# Changes to an antibody Fv against the ribonuclease VapC

The antibody covers a surface of the bacterial ribonuclease VapC formed by helices, adjoining strands and loops, and the N-terminus. Exposed hydrophobic side chains lie there among arginines and acidic residues.

Target sequence: MDAFDADVLIYAAVPGHPLGSPVRALLAASEPGVPAGIGSTLLLPELLIKPVRTENVGEVQQLTALVARLDLLPCDAATARLAVALGARYALRAADAVHLATAVHARAERFVTNNRKDFPETIGEIAITYPDRLSPPS

Starting Fv: VH: EVQLVQSGAEVKKPGASVKVSCKASGYTFTSHAIHWVRQAPGQGLEWIGGIRPVAGQPFYRRKFQGRVTMTADTSTSTVYMELSSLRSEDTAVYYCARYTTYRDKRSYWGQGTLVTVSS VL: DVQVTQSPSSLSASVGDRVTITCRSSESIDFLTPNIFFSWYLHKPGKAPQLLIYEASKRASGVPDRFSGSGSGTDFTLTISSLQPEDFATYYCQQEYFNIPTFGQGTKVEIK

Structure prediction before any mutation:
């Protein structure tokens, strides 16, 4: 089960974006009735505030369609406590810590992000995967 | 229905290696980590390590680091645990397991594999 | 690694008894060892372990409601409200600390 950071979903919403193409492939490859992956409910304000404010209807529609492929999980008290632990261990800002904690709490196998600086592959609680290293399922 | 089916019992001499298989079925193999747990005679349960098949990424208890190798074969939906430099205290029943997730509040366990190390 | 100390190591009980088993974690700060990775297992000889409780207090699917878990921080409790014949087994707690699970030593529940 894959968990997604906001940045890779922004890339996936841009047609032809080279880092978006492998992410779109993951989101399209899921079986019927099974979510393509998970993310935090924090993805909604993170992705949608700007295109809503700027009245970019096309971007809103694209991002909404991508996010509709995911199970969005709330930052409940348990996830927030885990975010403190992970954020302290890996020096993460609060939003990044919530995304990682959501993925780890759900026991996702892979956290898909392009934020190499804040999410190095040395994080042991989940497999950190960058979009340029994704293979489509065959 | 989720199933984990392990390879059969093994008898080994000290210093040898053993490779136990765990074939998964009834779910998307790359969607869940597989863990390995053992129980030696008269002892409690002991976690050894796990593997994330999607990335081929193992993670081990420090005690076993350097002696254990876990691998996954996505084409056969099978994980392997290899334990080297066997000692008599490695005699145990070895289990593979899939833990709970957000969507599935059950754990699933293989039937166990008895590994006997005798001198 | 977190050390998890389980007590008692064994107990004798009759059908219908209320049974309480405790585990103590070596870590003292709750938000560094979140409860969400604390579990209880039942294990019978010749069978695979069976999950009873996950996230310290939530029953796994198909587990009877006579089993309950509680606790936070360093102290966790499994309670069997009315022991049944099928409940005679060895019980283990497990705590995961930064992706590394550790089992307690086990508590054998025997027929009195």
């Amino acid at each position: 089960m894959d968990a997604f950071d906001a940045d890779v979903l922004i890339y996936a919403a841009v047609p032809g974006h080279p880092l978006g193409s492998p992410v779109r492939a993951l989101l399209a490859a899921s079986e019927p009735g099974v979510p393509a992956g998970i993310g935090s409910t924090l993805l909604l304000p993170e992705l949608l505030i700007k295109p809503v404010r700027t009245e970019n209807v096309g971007e809103v529609q694209q991002l909404t369609a991508l996010v509709a492929r995911l199970d969005l999980l709330p930052c409940d008290a348990a996830t927030a406590r885990l975010a403190v632990a992970l954020g302290a261990r890996y020096a993460l800002r609060a939003a990044d810590a919530v995304h990682l904690a959501t993925a780890v709490h759900a026991r996702a196998e892979r956290f898909v992000t392009n934020n190499r600086k804040d999410f190095p592959e040395t994080i042991g609680e989940i497999a950190i995967t960058y979009p340029d290293r994704l293979s489509p399922p065959s | 229905e989720v199933q984990l089916v392990q390879s059969g019992a093994e008898v080994k001499k000290p210093g040898a290696s053993v490779k136990v298989s765990c074939k998964a079925s009834g779910y998307t193999f790359t969607s869940h980590a597989i863990h390995w747990v053992r129980q030696a005679p008269g002892q409690g349960l002991e976690w050894i390590g796990g593997i994330r098949p999607v990335a081929g990424q193992p993670f081990y208890r420090r005690k076993f680091q350097g002696r254990v190798t876990m691998t996954a074969d996505t084409s056969t939906s099978t994980v392997y645990m290899e334990l080297s430099s066997l000692r008599s205290e490695d005699t145990a029943v070895y289990y593979c397991a899939r833990y709970t997730t957000y969507r599935d509040k059950r754990s699933y366990w293989g039937q166990g594999t008895l590994v006997t190390v005798s001198s | 690694d977190v050390q998890v100390t389980q007590s008692p190591s064994s107990l004798s009980a009759s059908v219908g008894d209320r049974v309480t088993i405790t585990c103590r974690s070596s870590e003292s700060i709750d938000f560094l060892t979140p409860n969400i990775f604390f579990s209880w297992y039942l294990h019978k000889p010749g069978k695979a372990p069976q999950l009873l409780i996950y996230e310290a207090s939530k029953r796994a699917s198909g587990v009877p409601d006579r089993f309950s878990g509680s606790g936070s921080g360093t102290d966790f409790t499994l309670t069997i409200s009315s022991l049944q014949p099928e409940d005679f087994a060895t019980y283990y707690c497990q705590q995961e600390y930064f992706n590394i699970p550790t089992f307690g030593q086990g508590t054998k529940v025997e027929i009195k």

All structures and outcomes described here come from computation, and none has been measured in the laboratory. Numbering is sequential along each chain, and antibody residues are marked VH or VL. Each mutant is compared with its parent, the best design at that point.

## 1. VH S31N + VH T100I + VL N35D

This triple mutant is predicted to bind better than the starting Fv and becomes the parent. VL D35 forms a salt bridge with target R81, where the neutral asparagine had no steady contact, and VL L32 and T33 also engage that arginine. VH N31 keeps the main-chain hydrogen bond to target M1 and adds packing and further hydrogen bonding there.

In exchange, VH I100 gives up a backbone hydrogen bond to target R107, and some VL packing on target A85, V104 and H105 is lost. The new charge pair plausibly helps, but no change is tested alone.

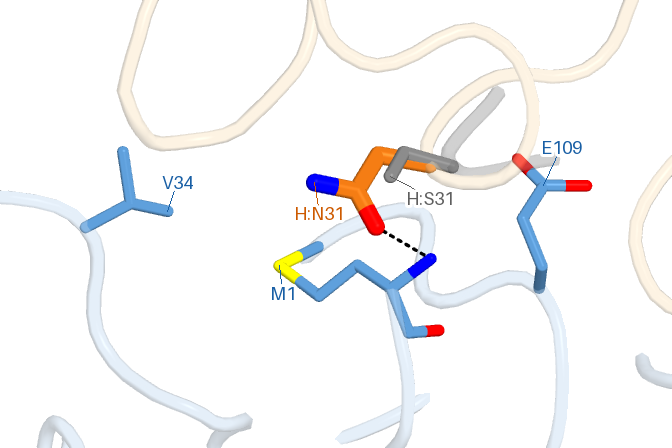
VH S31N near target M1, V34 and E109, with the old side chain gray, the new one orange and target residues blue. In every panel, a dashed line is a polar contact in that particular model; the discussion ignores those that don't recur across predictions.

## 2. VH T30K

With VH T30K, predicted affinity is essentially unchanged, and the parent stays. Lysine, like threonine, only grazes target M1 and E109, so its positive charge gains no salt bridge.

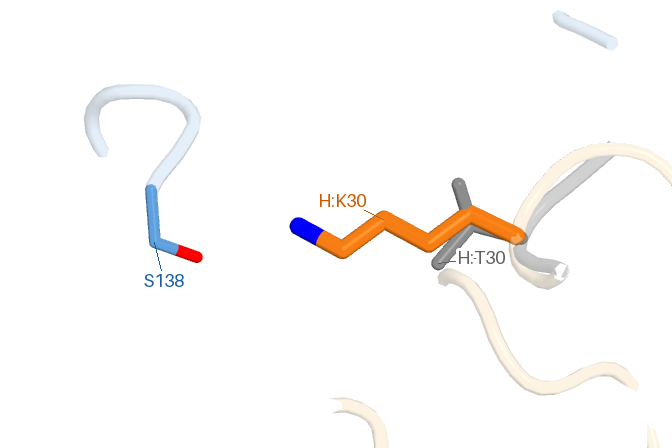
VH T30K, shown with target S138.

## 3. VH N31E + VH Y102W

The pair ranks far lower and is dropped. No reliable binding arrangement emerges, so only the parent's contacts offer clues. VH Y102 rests against target M1, I38, D71, L73 and A106 and hydrogen-bonds to D71, while VH N31 holds target M1. Tryptophan may be too large for this mostly hydrophobic site and lacks the tyrosine hydroxyl, although the glutamate could also be responsible.

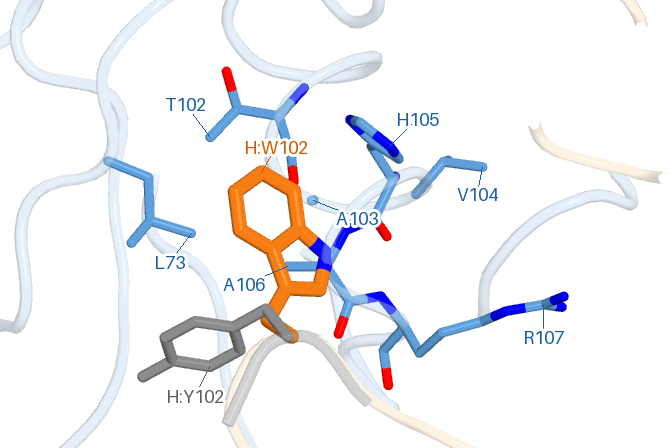
VH Y102W laid onto the parent's pose, with target L73 and T102 through R107.

## 4. VH T101M

VH T101M is a much poorer predicted binder and is not kept. The threonine only brushes target A106 and R107, yet the methionine mutant cannot be placed on the target with confidence. A longer side chain may crowd this part of CDR-H3.

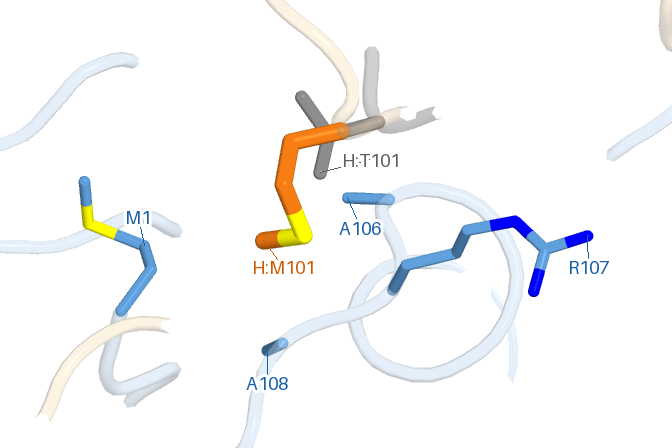
VH T101M beside target M1, A106, R107 and A108.

## 5. VH F29L

VH F29L ranks higher and is carried forward. Neither phenylalanine nor leucine contacts the target steadily, and VH N31 loses its extra hydrogen bond to the backbone of target M1. The contacts do not explain the gain, which might reflect how CDR-H1 packs internally.

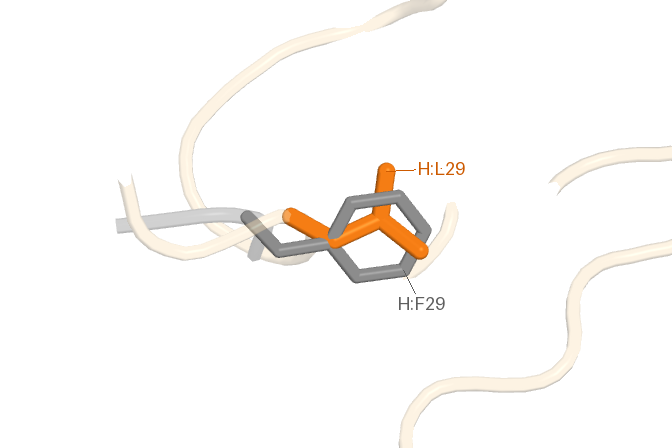
VH F29L, with no target residue near enough to draw.

## 6. VH A55V

The VH A55V mutant is expected to be a stronger binder and replaces the parent. Alanine at this CDR-H2 position has no lasting contact, whereas valine just reaches R110, A127 and T129 on the target's strands. Neighboring VH V54 stops packing against target E109. A little more hydrophobic bulk may fit this surface better, though the new contacts are light.

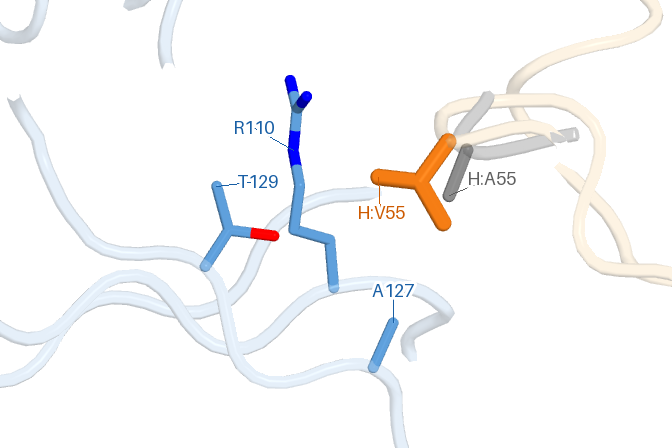
VH A55V with target R110, A127 and T129.

## 7. VH R52S + VL E55A + VL F98P

Predicted affinity is far lower for this combination, which is set aside. VH R52 hydrogen-bonds to the backbone of target G124 and lies against I126, while the short serine bonds to target E109 instead. VL A55 cannot keep the glutamate's hydrogen bond to target H105, and VL P98 contacts target E125 where the phenylalanine covered R89.

CDR-H2 gains some packing, but VH T101 and VL F37 leave target R107, and VH Y102 loses its main-chain bond to target A106. The cost cannot be assigned to any one change.

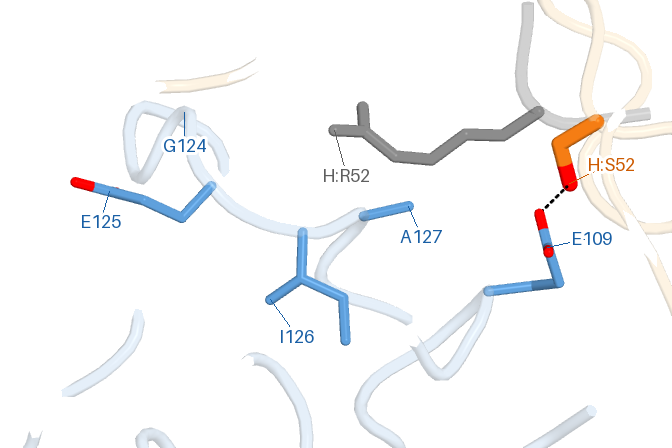
VH R52S with target E109 and G124 through A127.

## 8. VH R52F

On its own, VH R52F is predicted to bind much worse, so the arginine stays. Phenylalanine holds neither target G124 nor I126, and the antibody shifts position. VL I36 gains packing on target H105, but the contacts of VH A33, V54 and T101 with target E109, R110 and R107, respectively, disappear. The site appears to need a long hydrogen-bond donor, a role that a phenyl ring cannot fill.

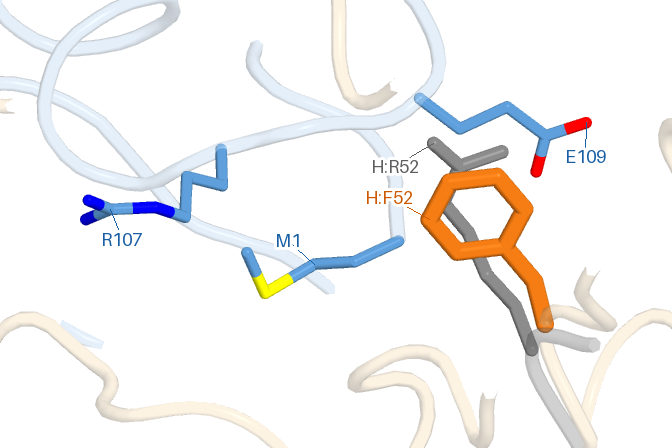
VH R52F with target M1, R107 and E109, the parent laid onto the mutant's pose.

## 9. VH T30Q + VH V54Y

Together these changes give a far poorer predicted binder, and neither is retained. VH Q30 remains as marginal to target M1 and E109 as the threonine. VH Y54 keeps the packing on target R110 and adds a hydrogen bond, and VH V55 settles against target A127, while VH T101 loses target R107. These contacts hardly account for so large a drop, though the bulky tyrosine may be difficult to accommodate.

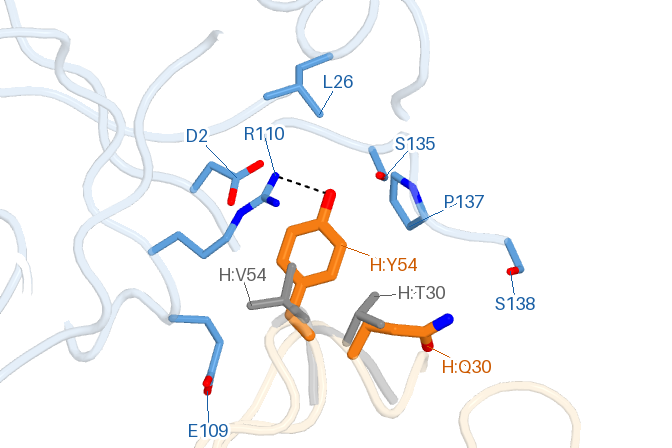
VH V54Y and VH T30Q, with target residues including D2, E109 and R110.

## 10. VL Y97E + VL P101W

This CDR-L3 double mutant is a better predicted binder and becomes the parent. Neither position has a steady target contact before or after, so the effect is probably indirect. VH R52 trades its contacts with target G124 and I126 for a salt bridge to E109 and a hydrogen bond to the E125 backbone. VH V55 gains packing on target A127, and VH R103 loses a salt bridge to target D71. The rearranged VH R52 may contribute, but the roles of the two changes are not separated.

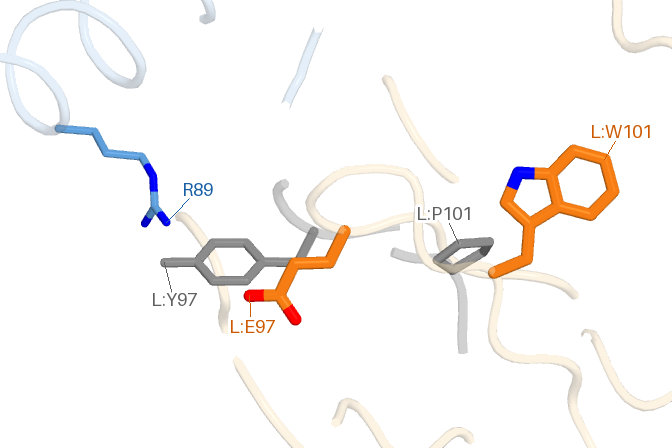
VL Y97E and VL P101W, shown with target R89.

## 11. VH T101D + VL E96W

The mutant carrying both changes ranks far lower and is discarded. Its placement on the target is uncertain. In the parent, VH T101 leans on target R107 and VL E96 forms a salt bridge with it. Tryptophan removes that charge pair, and the new aspartate apparently does not compensate, or is itself harmful.

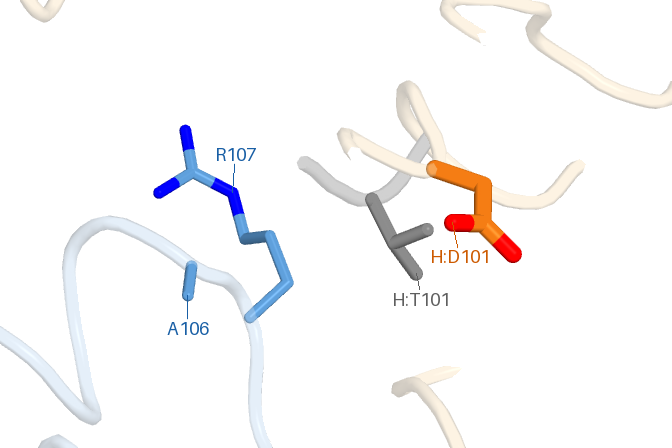
VH T101D next to target A106 and R107.

## 12. VH N31S + VL I36Y

These two changes are expected to make a weaker binder, leaving the parent in place. Serine preserves the main-chain bond of VH N31 to target M1. VL Y36, however, loses the isoleucine's contact with target A78, and both the VL D35 salt bridge to target R81 and the VL F37 packing on target L82 vanish. VH R103 regains its bridge to target D71. The losses cluster in CDR-L1, suggesting without proving that tyrosine fits poorly against this helix.

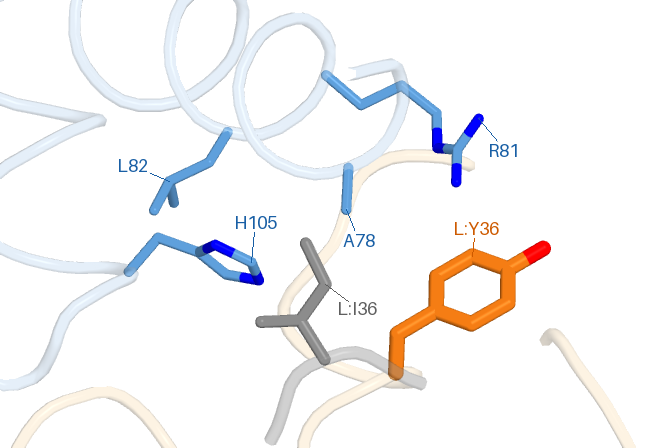
VL I36Y with target A78, R81, L82 and H105.

## 13. VH T101W

Predicted affinity falls sharply with VH T101W, and the threonine is retained. Tryptophan loses the packing on target R107. VH A33 and R52 also lose their bonds to target E109, and VH R52 its bond to target E125, although VH R103 again pairs with target D71. As with methionine, excess bulk is the likely cause.

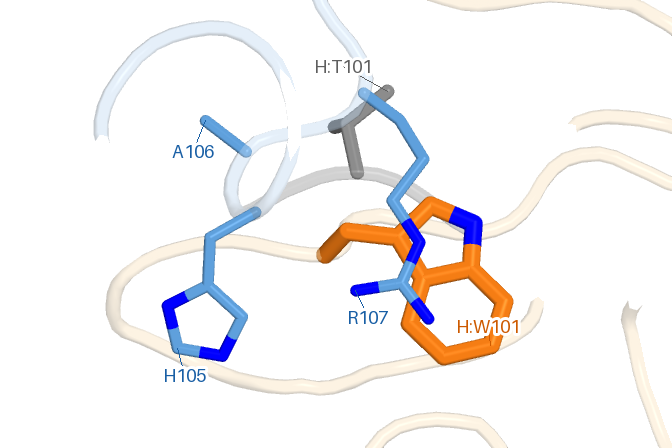
VH T101W with target H105, A106 and R107.

## 14. VH V54L + VL D35N

This pair is predicted to bind worse and is not carried forward. VL N35 forfeits the salt bridge to target R81. VH L54 contacts target E109 as well as R110, while VH R52 exchanges its E109 salt bridge for packing, and VH N31 loses its main-chain bond to target M1. The added packing seems a poor substitute for the polar contacts, although either change could drive the loss.

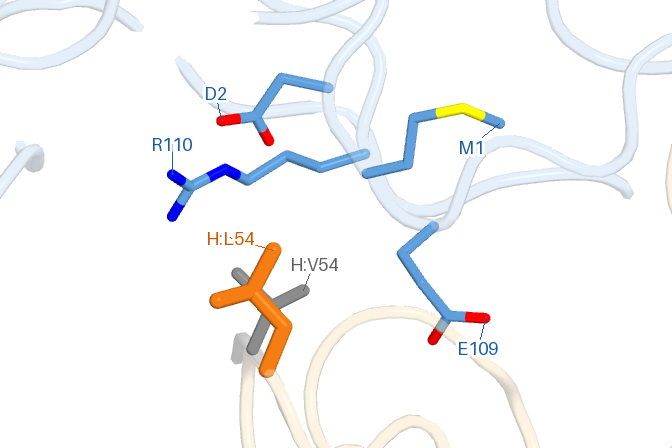
VH V54L with target M1, D2, E109 and R110.

## 15. VH T101N

VH T101N ranks about level with the parent and does not replace it. Asparagine lies against target R107 as threonine does, and only the contact of VL D30 with target A85 is lost. Set against methionine and tryptophan, this suggests that the position accepts compact polar side chains.

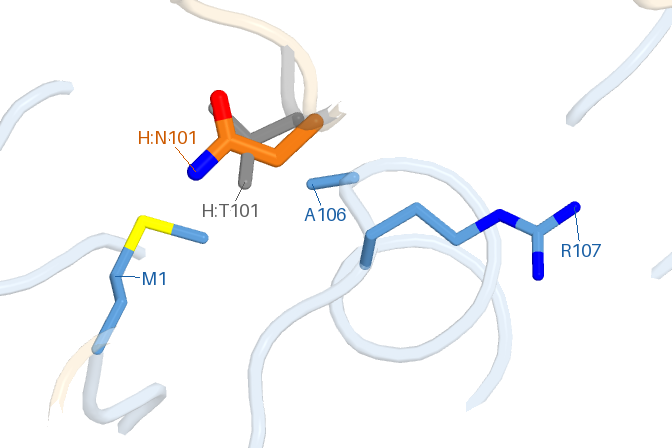
VH T101N with target M1, A106 and R107.

## The final design and what the target favors

The best design is mutant 10, which ranks far higher than the starting Fv and has a confidently predicted interface. It carries VH F29L + S31N + A55V + T100I and VL N35D + Y97E + P101W.

Final Fv: VH: EVQLVQSGAEVKKPGASVKVSCKASGYTLTNHAIHWVRQAPGQGLEWIGGIRPVVGQPFYRRKFQGRVTMTADTSTSTVYMELSSLRSEDTAVYYCARYITYRDKRSYWGQGTLVTVSS VL: DVQVTQSPSSLSASVGDRVTITCRSSESIDFLTPDIFFSWYLHKPGKAPQLLIYEASKRASGVPDRFSGSGSGTDFTLTISSLQPEDFATYYCQQEEFNIWTFGQGTKVEIK

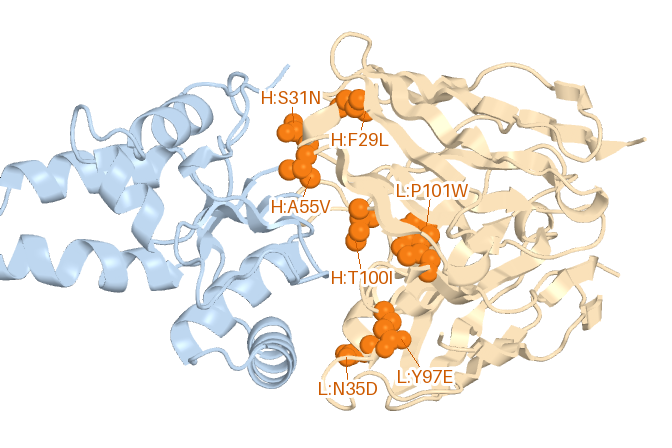
The whole final complex, with the target pale blue, the antibody pale orange and side chains that differ from the start as orange spheres.

The predictions favor a binder that matches the target's exposed charges, with acidic VL D35 and E96 opposite target R81 and R107, and the long, basic VH R52 opposite target E109. Of these, only VH R52 is tested by a single change. In the modelled complex, aromatic VH Y102 covers the patch around target I38 and L73, VL I36 and F37 supply hydrophobic packing on target A78 and L82, and the backbones of VH N31 and A33 hold target M1 and E109.

Elsewhere, modest size is favored: threonine or asparagine at VH 101, valine at VH 54 and 55, and leucine at VH 29, which helps without a steady target contact. The predictions argue most clearly against bulky residues at VH 101 and phenylalanine at VH 52. With less certainty, because the changes come in combinations, they also disfavor removing the acidic partners of the target's arginines and enlarging VH 54, VH 102 or VL 36.